The target was a DUF1631 domain-containing protein from Alteromonadales.

Target sequence: MTKSLLSKLKLSTRPEKTSENPTLKKREKLLTKLNQQLAMAQSHVAGETHTVFKEKWQKNAETGVQEKIQIPKKVSLWFYLRNNQYFFEVRYGNKPLELSKGNHAIEVGEKENLVSTITTVIEAVVAGELDPLLDKVTSHLSKKK

Starting binder sequence: SEERERRLRELFREMMEAFLEFLEEYEEMRRRNGGDDDEAEDAFEDFLFDFDIAYYERLEEIQ

Predicted starting complex, target first:
């Protein structure tokens, strides 16, 4: 019997698209922000400035046509120095996530630990370790009164 | 059915209330920071992203 050519291939279930899974959408949004924070931390450690850009529609004075330009955007840092130690907060929306009971910040220690700390967080998000937190933040859209 | 219609009206009300509450917060951020405020714009985009996800998830639950 001729062996099937498909048996030489690694077969799988149909992969789920990020755009079709709410939790993966939230994960992707968080990873985008974390990568921004990583770049800002890398520059901070090097004593440099990292600039983030945003798009703005502007009318071209010569042609009269609307066009997109890029201008600098102010981005809040998720890391800060307090009591001679760096801290890092993982934020979703405009508030820090409660990473464990009562704990909304990661103790980074020295400035040189910022990059490794943020990289570890990124790896945890990719692995799905923060998915329960991401599911919780969107199940409570209405502000408690 | 009457139950389905009631649940849809409740969903619309809850989502509208959430949006209006956020809008008040957004306007306060803009007043506090003097108009063209990147923090407020980020908050608005973040809210809309999560609002859209939650709305359609809840809508699907209502069949």
């Amino acid at each position: 019997m001729t062996k099937s050519l498909l048996s030489k291939l690694k077969l799988s279930t149909r992969p789920e698209k990020t755009s079709e899974n709410p939790t993966l959408k939230k994960r992707e949004k968080l990873l985008t922000k974390l990568n921004q924070q990583l770049a800002m931390a890398q520059s901070h450690v090097a004593g440099e400035t990292h600039t983030v850009f945003k798009e703005k529609w502007q009318k071209n004075a010569e042609t009269g046509v609307q066009e997109k330009i890029q201008i600098p955007k102010k981005v809040s840092l998720w890391f800060y120095l307090r009591n001679n130690q760096y801290f890092f907060e993982v934020r979703y929306g405009n508030k820090p996530l409660e990473l464990s009971k009562g704990n909304h910040a990661i103790e980074v220690g020295e400035k040189e630990n910022l990059v490794s700390t943020i990289t570890t967080v990124i790896e945890a998000v990719v692995a799905g370790e923060l998915d329960p937190l991401l599911d919780k933040v969107t199940s409570h859209l209405s502000k408690k009164k | 059915s009457e139950e389905r219609e009631r649940r849809l009206r409740e969903l619309f009300r809850e989502m509208m209330e959430a949006f209006l509450e956020f809008l008040e917060e957004y306007e306060e951020m803009r007043r506090r920071n003097g108009g063209d405020d990147d923090e407020a714009e980020d908050a608005f985009e973040d809210f809309l992203f999560d609002f859209d996800i939650a709305y359609y998830e809840r809508l699907e639950e209502i069949q």

All the structures and binding outcomes described here were computed, and none was measured.

## Mutant 1

If I had to sum up the prediction for F51M, E57I and R58Q in a word, it would be worse. All three lay on the binder's second helix, where F51 had grazed target L141, E57 had rested against target P22, and R58 had no lasting partner. The mutant could not be placed reliably on the target, so its contacts offered no explanation. The starting design remained the incumbent.

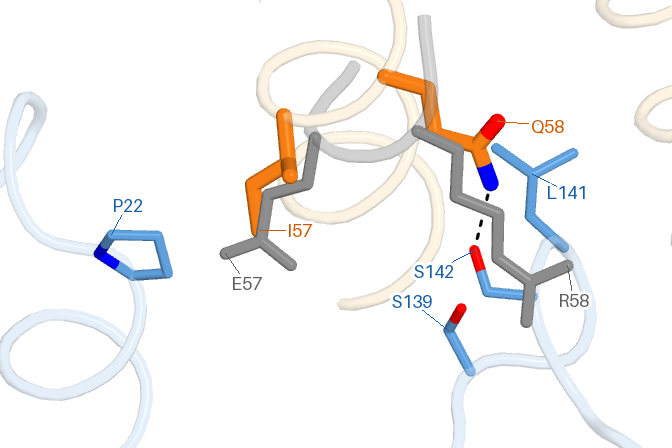
R58Q and E57I near target P22, S139, L141 and S142, with old side chains in gray, new ones in orange and target residues in blue. The close-ups each come from a single predicted structure, whose polar contacts are dashed; some don't hold up in repeat predictions, and the text doesn't count them.

## Mutant 2

For M29F, E39L and F49Y, the predicted effect on binding was favorable. On the second helix, Y49 kept the old ring's contacts with target K25 and K29 and added a hydrogen bond to the K25 backbone. L39 brushed target K74 and S76, where glutamate had made no steady contact, while F29, on the first helix, stayed as uninvolved as the methionine.

Binder D36 and D42 gained salt bridges to target K74 and K33, respectively, though binder D38 lost its packing against target K54, as did D50 against target T138. Tyrosine plausibly helped by adding a polar anchor to a ring already lying along lysine side chains, but its share was not isolated. This mutant became the incumbent.

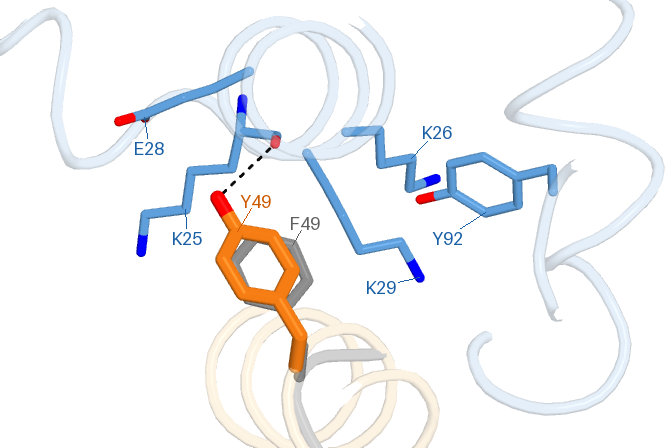
F49Y among target K25, K26, E28, K29 and Y92.

## Mutant 3

A43H and I53L, both on the second helix, appeared highly beneficial to predicted binding. Alanine had only just reached target loop residue N94, whereas the longer, polar histidine hydrogen-bonded to it. I53 had touched target P22, K25 and K26, and leucine kept only K25. Binder L39 settled against target K74 and V75, while the salt bridges from binder D36 to target K74 and binder E41 to target K54 disappeared.

I suspect that a closer fit against the target's loops outweighed those losses, though either mutation could have driven it. Both were carried forward in the new incumbent.

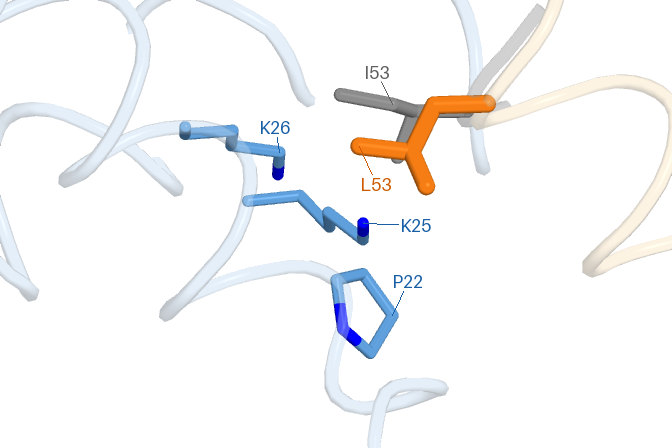
I53L beside target P22, K25 and K26.

## Mutant 4

Following A18D and E60R, the binder was predicted to bind more weakly than the incumbent. On the first helix, A18 had skimmed target L141; aspartate lay against L141 and formed a salt bridge with target K144. Position 60, late in the second helix, had no steady partner either way. Meanwhile, binder L39 lost contact with target K74. That loss, or the cost of putting a carboxylate beside a leucine, may have outweighed the new salt bridge. Neither mutation was kept.

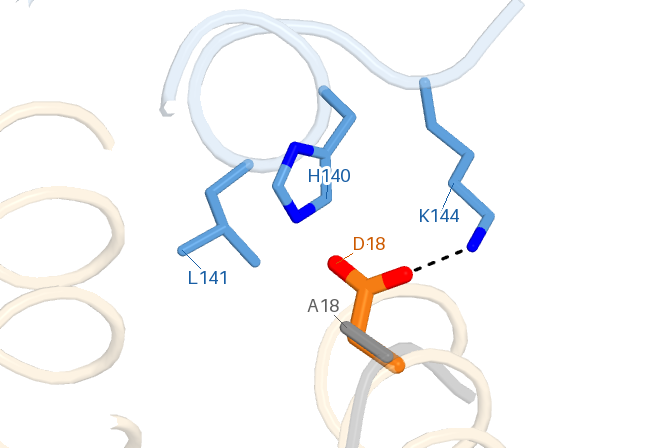
A18D beside target H140, L141 and K144.

## Mutant 5

In brief, the prediction for L39E, H43L and Y49F was far worse. E39 traded packing against target K74 and V75 for a hydrogen bond to target S76. L43 still touched target N94, and F49 still lay along target K25 and K29, but neither kept its predecessor's hydrogen bond. Binder D42 switched from target K33 to K73, and binder F29 lost a contact with target N94 that it had acquired in the incumbent. Undoing so many earlier gains together probably explained the drop, and the incumbent stood.

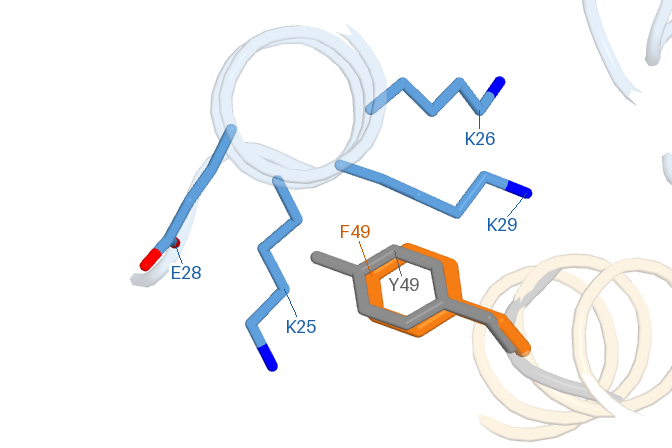
Y49F with target K25, K26, E28 and K29.

## Mutant 6

Against this target, E14D, L39E and Y49F were computed to be strongly unfavorable. Shortening the first-helix acid at position 14 preserved its contact with target K144. E39 again left target K74 and V75 for S76, and F49 lacked the bond to the target's K25 backbone. Binder D42 again moved from target K33 to K73, and binder D46 stopped packing against target K29. Leaving H43 in the binder was evidently not enough to protect it, and the mutant was dropped.

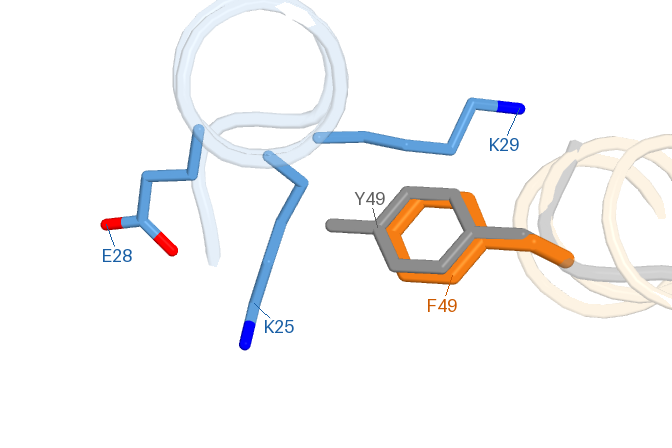
Y49F beside target K25, E28 and K29.

## Mutant 7

D42H, H43D and E60M appeared severely detrimental to modelled binding. In the incumbent, D42 formed a salt bridge with target K33 and H43 hydrogen-bonded to target N94, while E60 had no regular partner. No dependable arrangement emerged for the mutant. A mostly neutral histidine would be a poor substitute for an acid facing lysine, but I could not separate that from the change next door. The incumbent was retained.

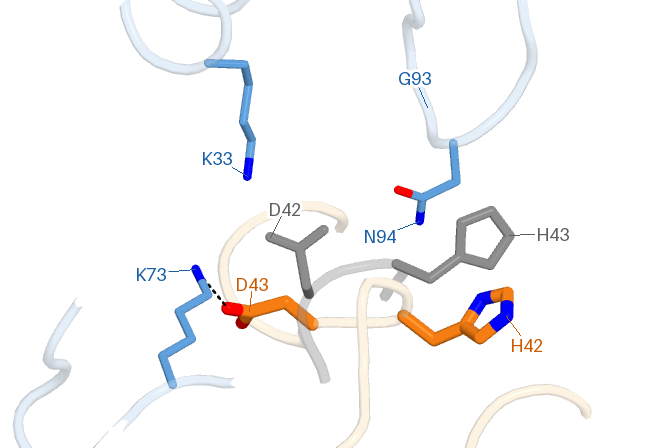
D42H and H43D near target K33, K73, G93 and N94.

## Mutant 8

After E10D, Y49F and F51G, the binder was expected to hold the target much more weakly. Binder E10 had reached from the first helix to pair with target K144, Y49 had bonded to the target's K25 backbone, and F51 had lightly touched target L141. The mutant's placement was too uncertain to read new contacts. A shorter acid, a missing hydroxyl and a helix-loosening glycine were all plausible liabilities, and none was carried forward.

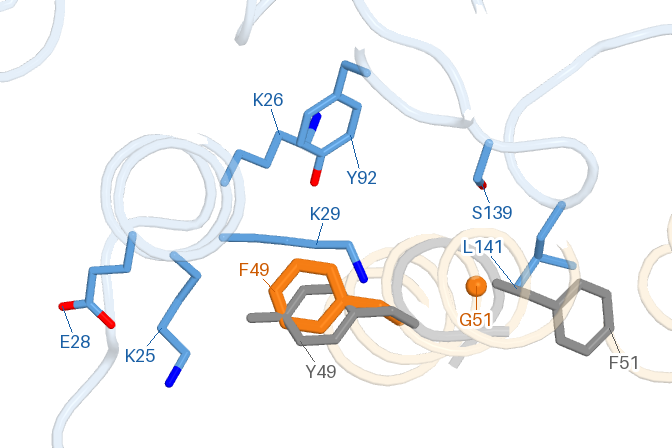
Y49F and F51G with target residues including K25, K29, Y92 and L141.

## Mutant 9

My short verdict on the prediction for R7D and A18D would be much worse. These first-helix positions had contributed little directly: R7 had no stable contact, and A18 only grazed target L141. With no trustworthy model of the new complex, the cause stayed unclear. Simply adding negative charge, however, did not appear to suit even this lysine-rich site. The incumbent stayed.

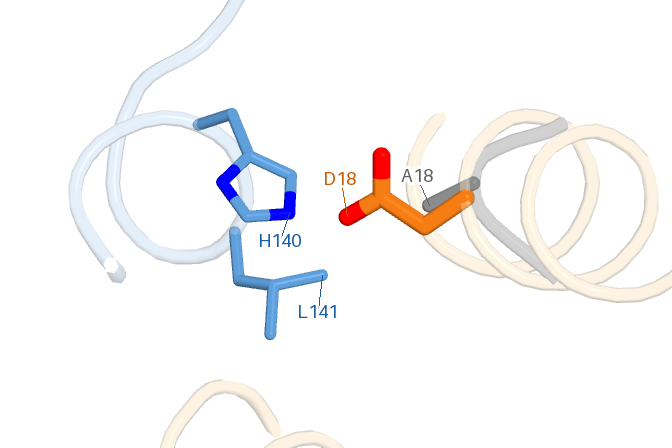
A18D near target H140 and L141, with the mutant laid onto the incumbent's pose.

## Mutant 10

The computed effect of L39E, Y49G and E57R was very unfavorable. E39 gave up target K74 and V75 for packing and hydrogen bonding with S76, backbone included. Without a ring, G49 hardly reached target K25 and K29, while R57 kept the glutamate's contact with target P22.

Binder H43 lost its bond to target N94, and binder D46 lost its salt bridge and packing with target K29. New salt bridges from binder E25 to target K95 and binder D42 to target K73 did not compensate, which suggested that the middle of the second helix mattered more. The mutant was discarded.

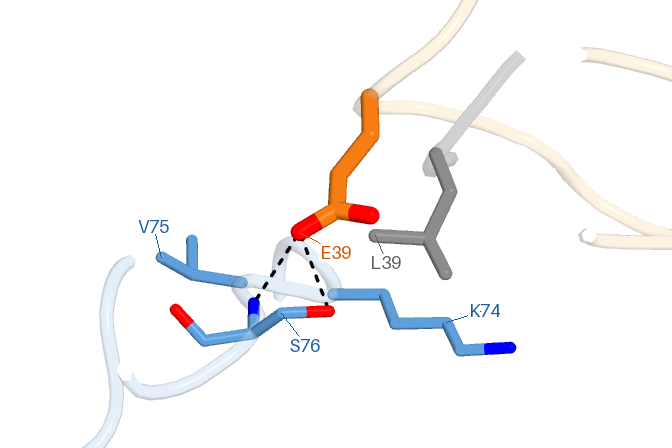
L39E against target K74, V75 and S76.

## Mutant 11

A18D and A54H appeared highly detrimental in the prediction. Both alanines, one on each helix, had faced target L141. Their replacements lay against it too and hydrogen-bonded to target S142. Binder D36 regained its salt bridge to target K74, while binder E57 came away from target P22. These mostly added contacts did not explain so large a loss; perhaps bigger, polar groups were costly to bury beside a leucine. Both alanines were retained.

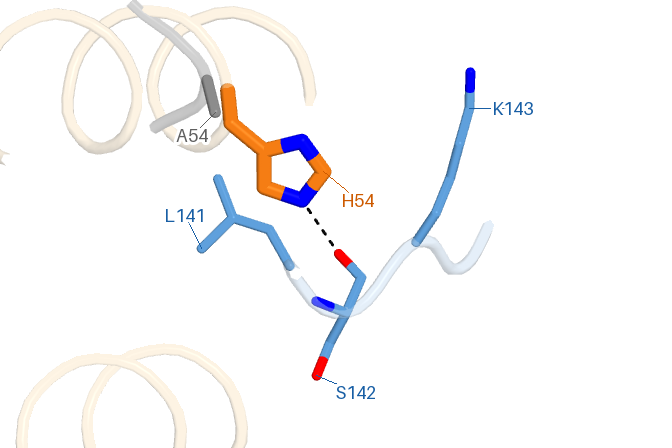
A54H beside target L141, S142 and K143.

## Mutant 12

Following D50A, L53I and A54S, predicted binding was far weaker. From the second helix, D50 had formed a salt bridge with target K29, hydrogen-bonded to target Y92 and touched target T138, a contact the incumbent had recovered. Binder L53 and A54 had rested on target K25 and L141, respectively. The mutant found no convincing position. Losing the carboxylate was my leading suspect, since alanine cannot replace its polar interactions, but the other mutations may have contributed. The incumbent held.

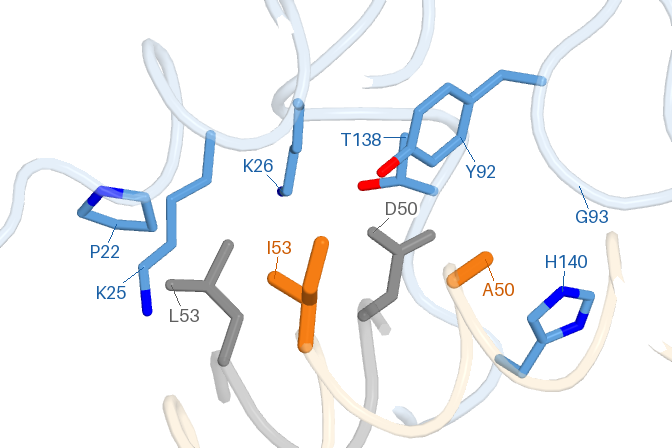
D50A and L53I with target residues including P22, K25, K26, Y92 and T138.

## Mutant 13

Summed up, D46Q and D50F were predicted to be far worse. The two aspartates, a helical turn apart, had both formed salt bridges with target K29. Glutamine removed one charge, and phenylalanine replaced the other with a bulky ring unable to hydrogen-bond to target Y92. The new complex was poorly defined, so I could only infer that the lysine needed its acidic partners. Neither mutation was adopted.

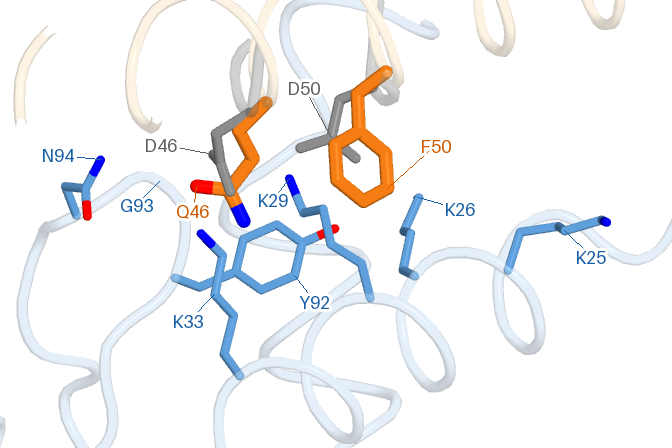
D46Q and D50F near target K29, K33, Y92 and N94, with the mutant superimposed on the incumbent's pose.

## Mutant 14

For D38Q and Y49W, the modelled outcome was strongly unfavorable. Early in the second helix, D38 had paired with target K54, nestled against target K73 and K74, and hydrogen-bonded to the K74 backbone. Glutamine could not supply that charge, and tryptophan may have fitted poorly where tyrosine had lain along target K25 and K29. No reliable binding geometry was available to distinguish these possibilities. The incumbent was unchanged.

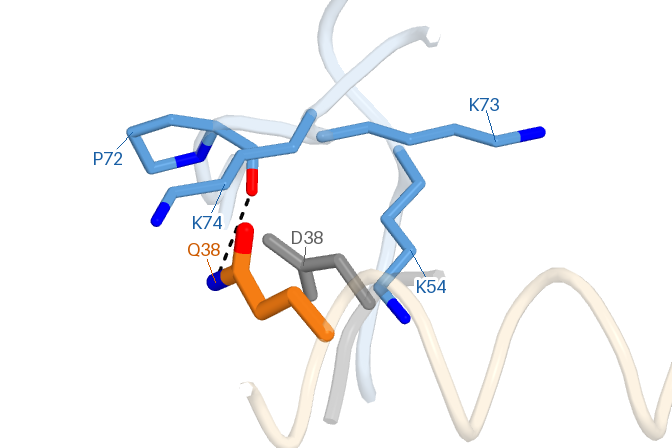
D38Q among target K54, P72, K73 and K74.

## Mutant 15

Y49F and E60R appeared detrimental to predicted binding. F49 stayed against target K25 and K29 but lost the backbone hydrogen bond, and R60 made glancing contact with target E20, where glutamate had no partner. Binder L39, though unmutated, slipped off target K74 and V75. This came closest to testing the tyrosine hydroxyl alone and supported its value, although E60R had also been present in the weaker mutant 4. Both mutations were left behind.

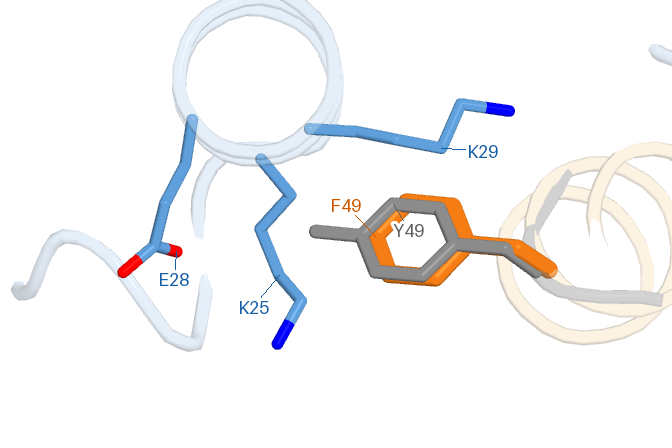
Y49F alongside target K25, E28 and K29.

## Mutant 16

With L39M, F51R and E60K, the binder was computed to bind much more weakly. L39 had sat against target K74 and V75, F51 had brushed target L141, and E60 had made no consistent contact. The mutant's docking was too doubtful to interpret. Added positive charge may have been repelled by the target's lysines, or losing the phenylalanine may have disturbed the binder's own packing. The incumbent remained.

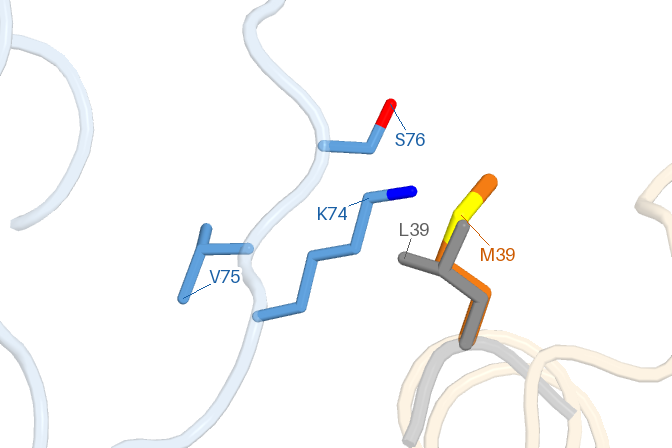
L39M beside target K74, V75 and S76.

## Mutant 17

Put briefly, E10F, E21R and D50E came out far worse in the prediction. On the first helix, F10 lost the glutamate's packing and salt bridge with target K144, and position 21 stayed out of steady contact. E50 reproduced the aspartate's interactions with target K29, Y92 and T138.

Elsewhere, binder F29 left target N94 and binder L39 left target K74 and V75, while binder E41 and D42 gained salt bridges to target K54 and K73, respectively. The longer acid may have shifted the helix, or the reduced negative charge may have weakened attraction. These mutations were not kept.

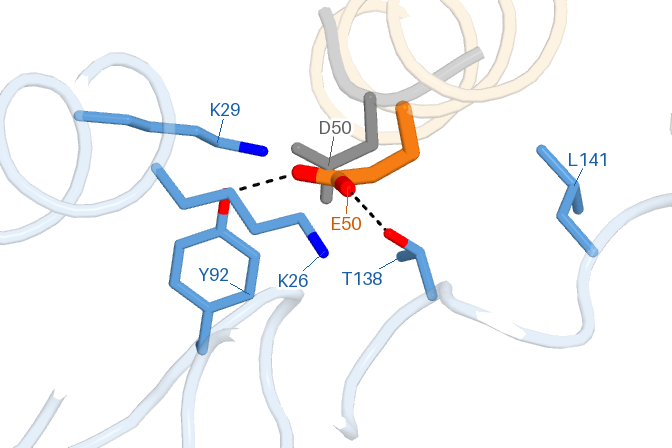
D50E among target K26, K29, Y92, T138 and L141.

## What the predictions favored

The best design was mutant 3, which carried M29F, E39L, A43H, F49Y and I53L. It was predicted to bind far better than the starting design, through a confidently modelled interface.

Final binder sequence: SEERERRLRELFREMMEAFLEFLEEYEEFRRRNGGDDDLAEDHFEDFLYDFDLAYYERLEEIQ

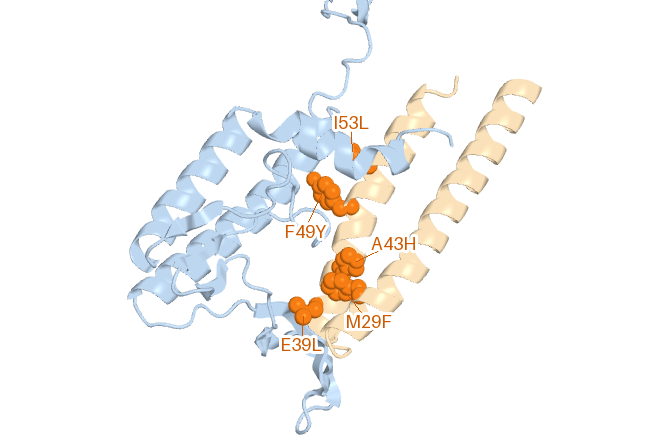
The whole final complex, with the target in pale blue, the binder in pale orange and side chains that differ from the start as orange spheres.

The predictions favored a second helix with acids placed to meet particular lysines: binder D38 at target K54, D42 at target K33, and D46 and D50 at target K29, with D50 also bonding to target Y92. From the binder's first helix, E10 and E14 met target K144.

Among those acids, the preferred binder had a leucine at 39 against target K74 and V75, a hydrogen-bonding histidine at 43 facing target N94, and a tyrosine at 49 that both lay along target K25 and K29 and bonded to the K25 backbone. Further packing came from binder F29 at target N94, L53 at target K25, the small A54 at target L141, E57 at target P22 and R58 at target S142.

Because mutations always came in groups, these individual preferences remained inferences. With that caution, the predictions argued against removing the interface acids, adding positive charge, replacing binder L39 or Y49, putting glycine in the second helix, or swapping the alanines at binder positions 18 and 54 for polar residues. Extra salt bridges and hydrogen bonds often turned up in poorer mutants, so the predictions favored preserving this combination of charge pairing and packing over simply adding polar contacts.